# Refining a minibinder against a KEOPS complex subunit

The target is a KEOPS complex subunit from a Hadesarchaea archaeon, possibly just one domain of it: MRLRARVCCYYSQDKEAEAVAKALSPDNVGGKGVKVRTVRRGKEVITTIEMEGRIETLLATLDDLLACTEVAEGLSTL

The starting design is an 87-residue minibinder: IRIRILRNKNYILKMEYARPGGKMEMEVEFPDANNEEDEEAEEIIEIEEEEEIEEIELEGVNEDEKEIVKAMKQIAKKFLKFAKKKQ

Here is the predicted structure of the unmutated complex.
């Protein structure tokens, strides 16, 4: 099954967006058969997930993405 | 918290969460949900609370689509859980 997700995070500061975007690199999110791409556009961080496989794999990938985002956001406010 | 479900040729789940100083949007698409014999029907359902996620009832859902509907509900719950942690 082909699956597609897009997550857009909007921040008030450029430094927050930069920190989050770095944390969401393909090496930190996703796995084999999952295409993850993160770009920063100003204060926005846009992550796209494209895969072909089971829905369970997408659910796990989203869990990883949200967990990484939470950590990065917490660190960026220091 | 605002959750929207679009039902068209594909199933598209759209959710957003906004707070002062920050916003998050998520869109999940199931592009191969059906054979391309779907009628071009579109349904928009607005959901603002977690309880409403469990009460979502979509008519005309065939066996293959049941798994997708369940997945959309699971994803919506994950998004809501994340949004609550941001408070």
């Amino acid at each position: 099954m082909r699956l597609r997700a897009r997550v857009c995070c909007y921040y008030s500061q450029d430094k927050e967006a930069e920190a989050v975007a770095k944390a969401l690199s393909p090496d930190n999110v996703g796995g084999k058969g999952v295409k993850v791409r993160t770009v920063r556009r100003g204060k926005e961080v846009i992550t796209t997930i494209e895969m072909e496989g089971r829905i369970e794999t997408l659910l796990a990938t989203l869990d990883d993405l949200l967990a990484c985002t939470e950590v990065a956001e917490g660190l960026s406010t220091l | 918290i605002r959750i929207r479900i679009l039902r068209n040729k594909n199933y598209i789940l759209k959710m957003e969460y906004a707070r002062p100083g920050g916003k998050m949007e998520m869109e999940v698409e199931f592009p191969d949900a059906n054979n391309e014999e779907d009628e071009e029907a579109e349904e928009i359902i607005e959901i603002e609370e977690e309880e409403e996620i469990e009460e979502i009832e979509l008519e005309g859902v065939n066996e293959d689509e049941k798994e997708i509907v369940k997945a959309m509900k699971q994803i919506a719950k994950k998004f809501l859980k994340f949004a609550k942690k941001k408070q």

The site has two parts. The target offers a β-strand, roughly Arg2 to Tyr10, along which the binder lays its third strand through backbone hydrogen bonds. Beside it, the binder's second helix covers a helical surface where the target's hydrophobic Ile55, Leu59, Leu62 and Leu66 are bordered by its acidic Asp63, Glu70 and Glu73.

All structures and effects on binding here come from a prediction model and are presumably reasonable guesses, not measurements. Every change is in the binder, and each variant is built on and compared with the best design so far, which stays in place unless a variant beats it.

## The paired strand and its flanking loops

Glu27Met/Pro31Leu leaves the score about level. Met27 keeps the backbone hydrogen bond to target Arg6. Leu31, which has the amide hydrogen that proline lacks, gains one to target Arg2 and also touches target Arg4. The binder's Glu29 loses its salt bridge to that Arg4, so gains and losses may cancel.

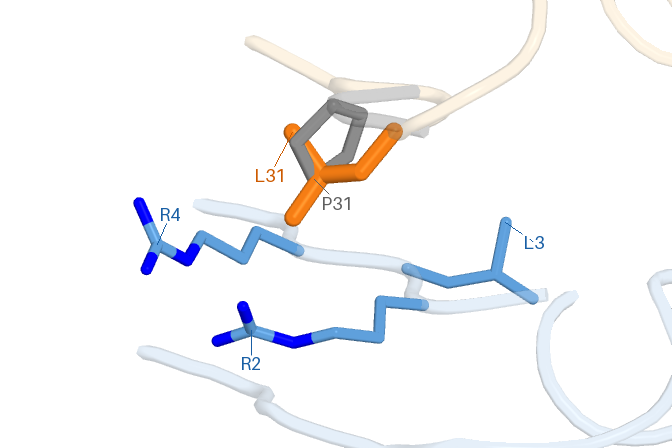
Pro31Leu beside target Arg2, Leu3 and Arg4, with the old side chain gray, the new one orange and target residues blue. These views use one predicted model apiece and draw its polar contacts as dashes; the text counts only contacts that most of the models share.

Pro31Leu/Lys86Asn is also predicted to make little difference. Leu31 again bonds to the backbone of target Arg2. After the helix, Asn86 gives up lysine's salt bridge with target Glu73 and rests against target Glu70.

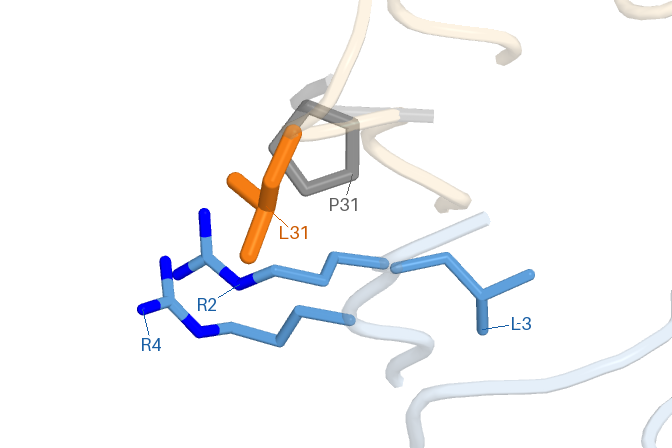
Pro31Leu with target Arg2, Leu3 and Arg4.

With Gly22Leu/Pro31Ser/Ala33Val, predicted binding is essentially unchanged. Ser31 makes the same new bond to target Arg2, Val33 has no steady target contact, and Leu22, like the glycine, only grazes target Tyr10. At the strand's other end, binder Gly21 loses its backbone bond to target Ser12.

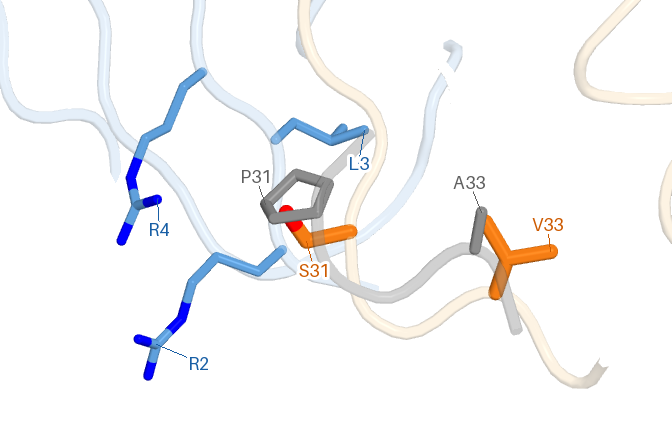
Pro31Ser and Ala33Val near target Arg2, Leu3 and Arg4.

Ile1Met/Glu25Ser/Glu55Asn is predicted to stabilize the complex and becomes the best design so far. Only position 25 touches the target: serine keeps the backbone bond to target Cys8 but drops glutamate's hydrogen bond and packing with target Tyr10. Those contacts appear dispensable, though their loss hardly explains a gain. Removing two negative charges might help, but no single change can take the credit.

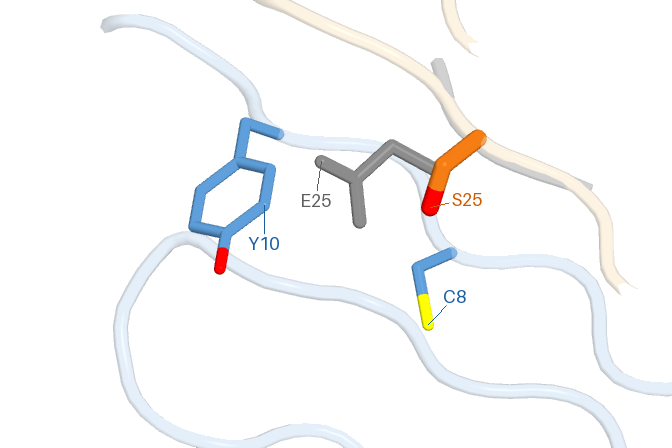
Glu25Ser beside target Cys8 and Tyr10.

Lys23Pro/Lys85Ala scores about the same as this new best. Pro23 retains both the backbone bond and the packing with target Tyr10, while Ala85 loses lysine's salt bridge to target Glu70. Either both changes are mild or they offset each other.

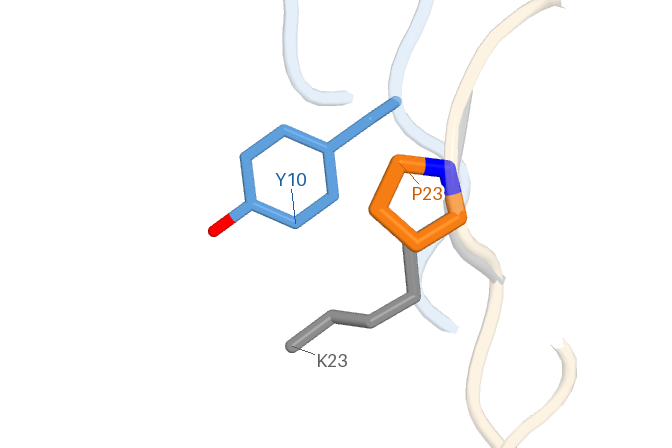
Lys23Pro next to target Tyr10.

## The hydrophobic patch and the strand beside it

Gly22Asp/Phe30Tyr/Phe82Met is predicted to destabilize the complex greatly, and the binder adopts a different pose. Phe30 lay against target Leu3 and Ile55, whereas Tyr30 ends up at target Arg41. Met82 keeps target Leu66 and Thr69 but loses Glu70, and Asp22 has no steady contact. A hydroxyl may be unwelcome in the nonpolar site at position 30, though any of these changes could drive the shift.

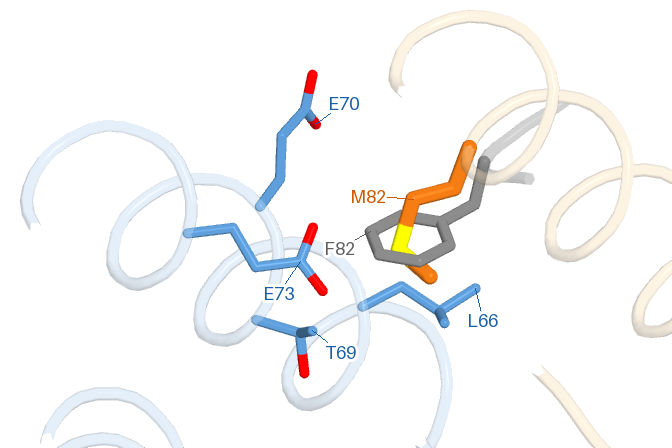
Phe82Met with target Leu66, Thr69, Glu70 and Glu73.

The modelled interface deteriorates with Phe30Leu/Ile75Ala. Leu30 only brushes target Leu3 and Leu58, without the ring's hold on target Ile55. Ala75 scarcely reaches target Leu59, whereas isoleucine covered both Leu59 and Leu62. The smaller side chains probably leave the hydrophobic patch underfilled.

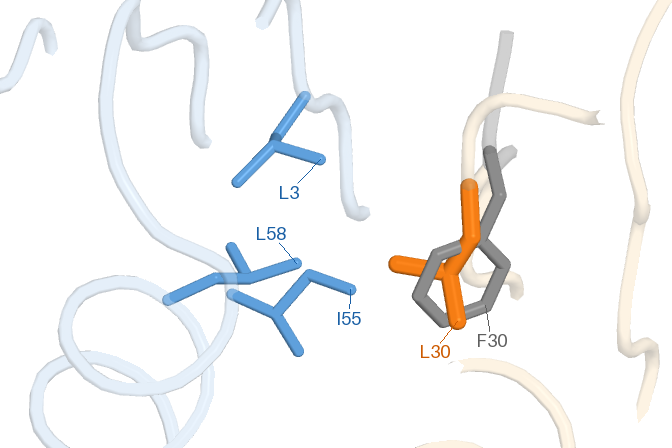
Phe30Leu near target Leu3, Ile55 and Leu58.

Lys23Arg/Glu29Asp/Gln87Arg has little predicted effect. Arg23 adds a hydrogen bond to target Tyr10, Asp29 keeps the backbone bond to target Arg4, and the previously free position 87 now forms salt bridges with target Glu16 and Glu73. Binder Glu27 loses a salt bridge to target Arg6. Exposed polar contacts compete with water, which may be why the new ones buy so little.

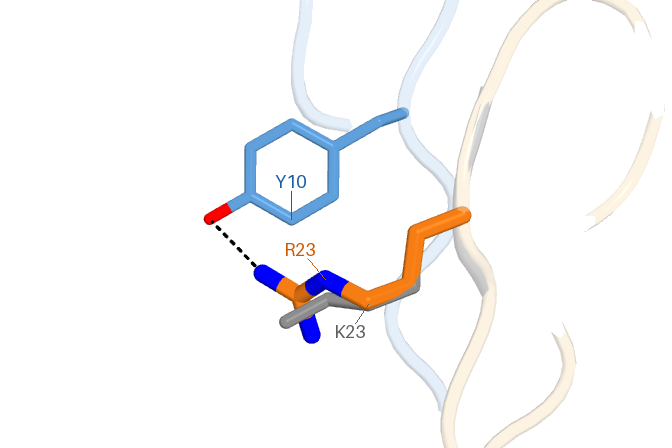
Lys23Arg beside target Tyr10.

Phe30Met/Ala71Met is inferior by the score. Met30 touches target Leu3 but no longer Ile55. The larger Met71 meets that same Ile55, as alanine already did, and binder Glu67 loses contact with it. Flexible methionine may be a poor substitute for the ring, or position 71 may be crowded.

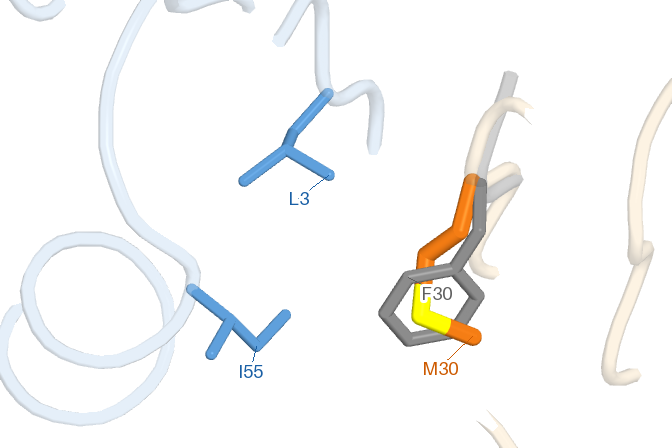
Phe30Met with target Leu3 and Ile55.

## The loop before the strand and the helix's acidic neighbors

Gly22Ala/Gln87Met is predicted to weaken binding. Position 22 still only skims target Tyr10, position 87 stays free, and binder Lys85 loses its packing against target Glu70. The contacts explain little. Glycine permits backbone angles that other residues resist, and this loop may need them.

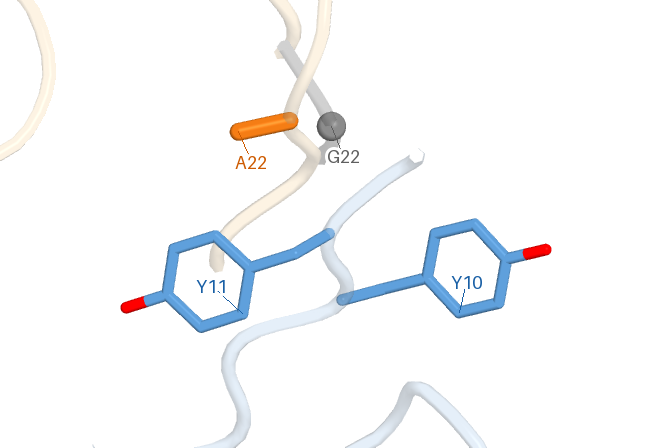
Gly22Ala near target Tyr10 and Tyr11.

Gly21Ile/Glu27Asp comes out about even. Ile21 trades the backbone bond with target Ser12 for side-chain contact with target Tyr11 and Glu73. The shorter Asp27 keeps its backbone bond to target Arg6 but loses the salt bridge, while binder Glu29 regains one with target Arg4.

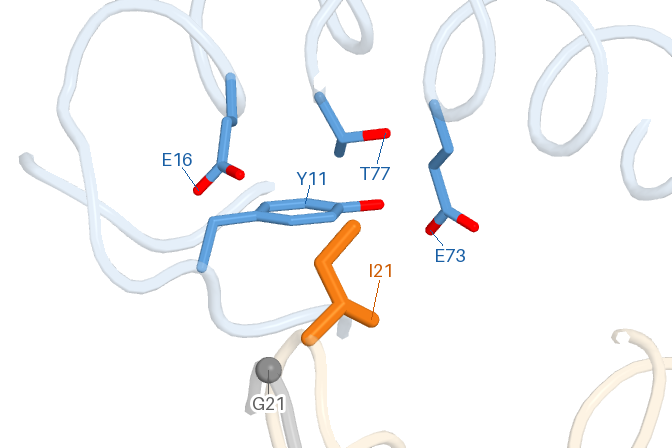
Gly21Ile among target Tyr11, Glu16, Glu73 and Thr77.

Predicted binding likewise holds steady with Gly21Lys/Glu27Ser. Lys21 replaces the bond to target Ser12 with a salt bridge to target Glu16 and contact with target Glu73. Ser27 keeps only the backbone bond to target Arg6, suggesting that the backbone matters more than the charge here.

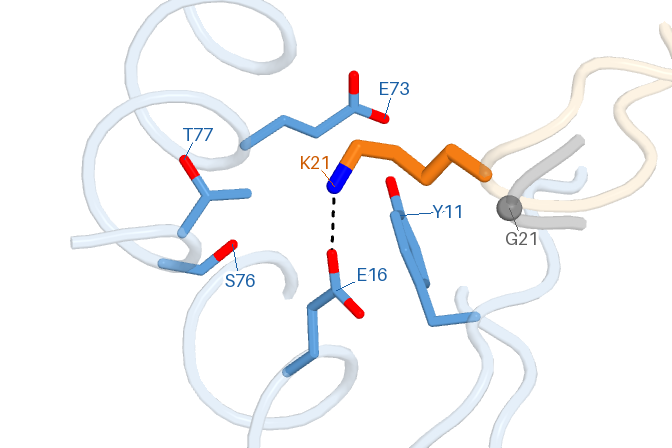
Gly21Lys with target Tyr11, Glu16, Glu73, Ser76 and Thr77.

Glu67Lys/Phe82Tyr is predicted to destabilize the complex. Lys67 has only slight contact with target Ile55, against which glutamate rested. Tyr82 preserves the ring's contacts with target Leu66, Thr69 and Glu70 and adds a hydrogen bond to target Glu73. That bond does not rescue the variant, perhaps because looser packing at Ile55 or partial burial of the hydroxyl costs more.

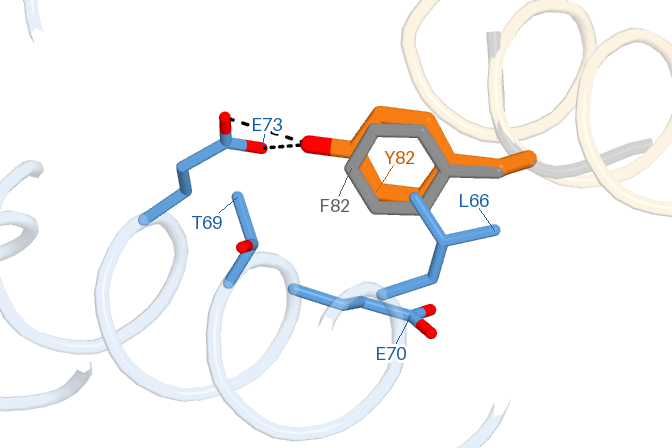
Phe82Tyr against target Leu66, Thr69, Glu70 and Glu73.

## Along the strand, the helix and the outer surface

With Pro31Ser/Ala33Val the modelled interface improves, and both changes are carried forward. Ser31 gives up proline's contact with target Met1 but gains the backbone bond to target Arg2, and binder Phe30 now reaches that Met1. Val33 stays off the target. Longer strand pairing is a plausible contributor, although the same bond brought no net gain in the Leu31 variants. This pair was also neutral alongside Gly22Leu, so losing the glycine may have masked a benefit, though the parent design differed too.

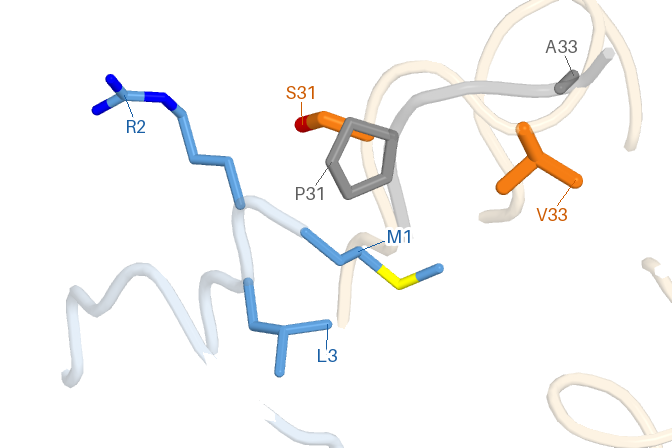
Pro31Ser and Ala33Val near target Met1, Arg2 and Leu3.

Met24Phe/Ile75Pro is far inferior by the score. Phe24 touches target Cys9 just as methionine did. Pro75 keeps target Leu59 but loses Leu62, and binder Glu67 comes away from target Ile55. Proline interrupts a helix's backbone hydrogen bonds, making it the likelier cause, although the bulkier Phe24 may contribute.

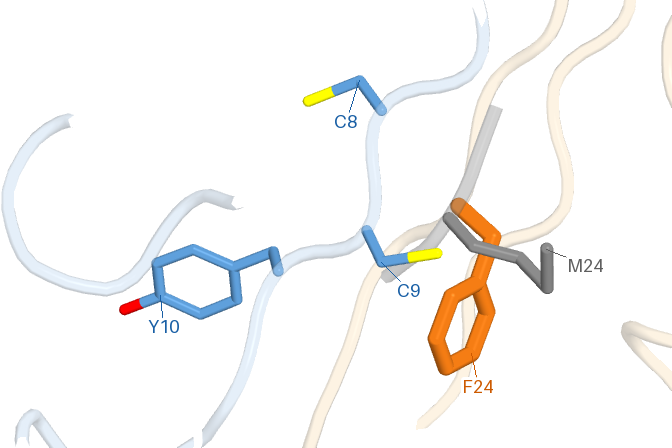
Met24Phe beside target Cys8, Cys9 and Tyr10.

Predicted binding weakens with Glu29Ala/Lys78Met/Gln87Arg. Ala29 stays bonded to the backbone of target Arg4 but cannot pair with its charge. Met78 still lies against target Leu59 and Asp63, yet leaves the aspartate without its salt bridge. Arg87 gains one with target Glu16, which apparently does not compensate. Lysine seems suited to position 78, offering a hydrocarbon stem to the leucine and a charged tip to the acid.

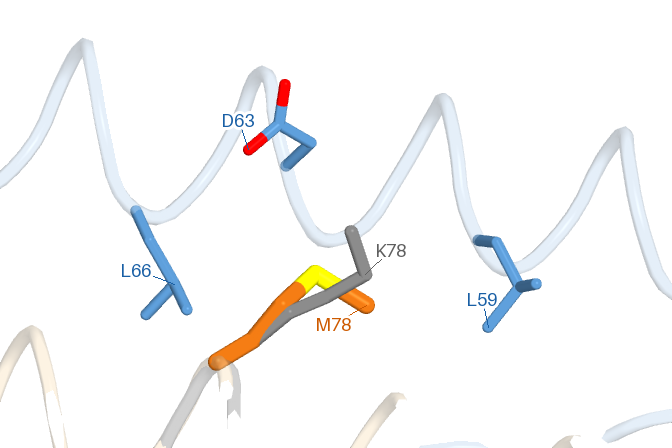
Lys78Met with target Leu59, Asp63 and Leu66.

Glu29Trp/Phe82Ser also scores below the best design so far. Trp29 spreads across target Arg4, Ala5 and Arg6, keeping the backbone bond but forfeiting the salt bridge. Ser82 hydrogen-bonds to target Glu70 and still touches target Leu66, but loses Thr69. Added bulk on the strand probably cannot make up for the lost charge pair and the missing ring.

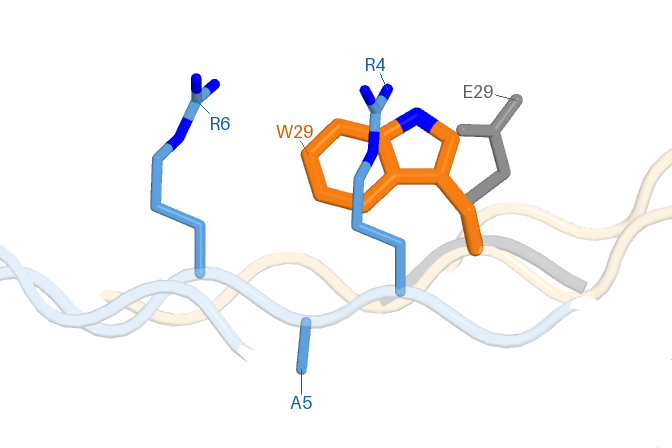
Glu29Trp over target Arg4, Ala5 and Arg6.

Arg4Lys/Pro20Gly/Glu49Asn is predicted to destabilize the complex. None of these binder positions has a steady target contact before or after, but binder Arg19 loses its salt bridge with target Glu73. Replacing rigid proline with glycine next door may loosen that loop.

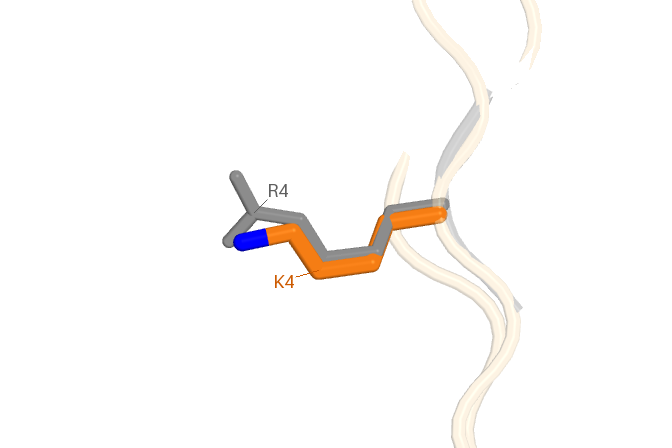
The binder's Arg4Lys, with no target residue near enough to be drawn.

Lys14Ile/Lys23Pro is predicted to strengthen binding and is kept. Pro23 preserves the backbone bond to target Tyr10 and packs against that residue, which lysine in the parent design does not. Ile14 has no steady target contact, but β-branched residues favor strands and may steady the binder's sheet. Lys23Pro was neutral when paired with Lys85Ala, so the credit cannot be assigned to either change alone.

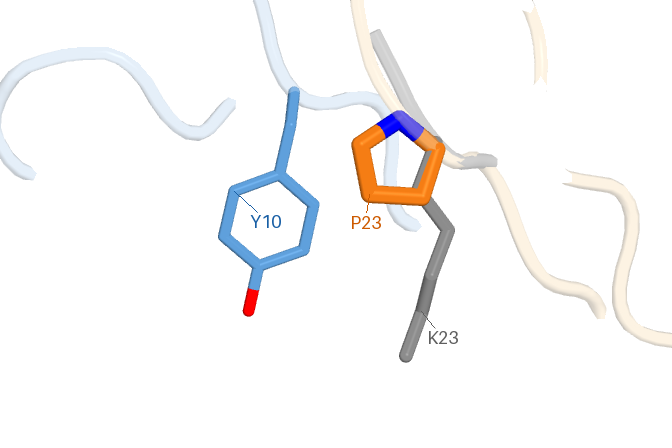
Lys23Pro with target Tyr10.

## The resulting complex

The best design overall carries Ile1Met/Lys14Ile/Lys23Pro/Glu25Ser/Pro31Ser/Ala33Val/Glu55Asn. It is far superior to the start by the score, and its interface is predicted with confidence.

Its sequence is: MRIRILRNKNYILIMEYARPGGPMSMEVEFSDVNNEEDEEAEEIIEIEEEEEIENIELEGVNEDEKEIVKAMKQIAKKFLKFAKKKQ

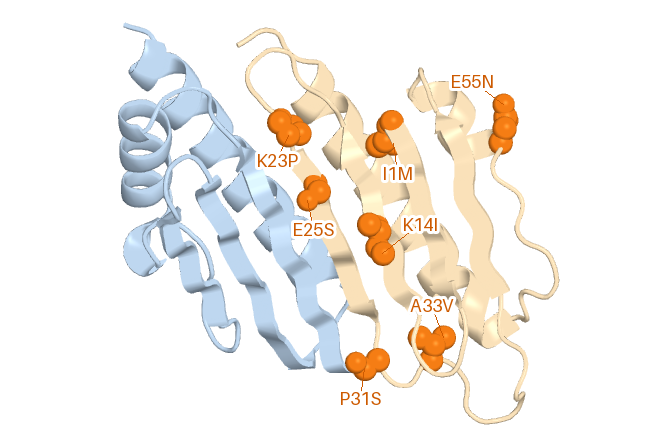
The whole final complex, with the target pale blue, the binder pale orange and side chains that differ from the start as orange spheres.

## What this target wants

The predictions favor a binder strand whose positions 23, 25, 27, 29 and 31 make backbone bonds to target Tyr10, Cys8, Arg6, Arg4 and Arg2, respectively. Side chains along this row are fairly permissive, and the best design has proline at 23, serine at 25 and 31, and glutamates facing the arginines at 27 and 29.

The hydrophobic contacts look less forgiving. The predictions favor binder Phe30 against target Met1, Leu3 and Ile55, Ile75 against target Leu59 and Leu62, and Phe82 against target Leu66 and Thr69. Every variant replacing one of them scores lower, though always with other changes present. Binder Met24 and Met26 add nonpolar contact, Glu67 and the small Ala71 cover target Ile55, and Lys78, Lys85 and Arg19 meet target Asp63, Glu70 and Glu73, respectively.

The same predictions argue against shrinking the hydrophobic anchors or making them polar, against proline within the helix, and, more tentatively, against replacing Pro20 or Gly22 in the binder's loop. Extra hydrogen bonds and salt bridges at the rim show no clear benefit and seem a poor trade for packing at the center.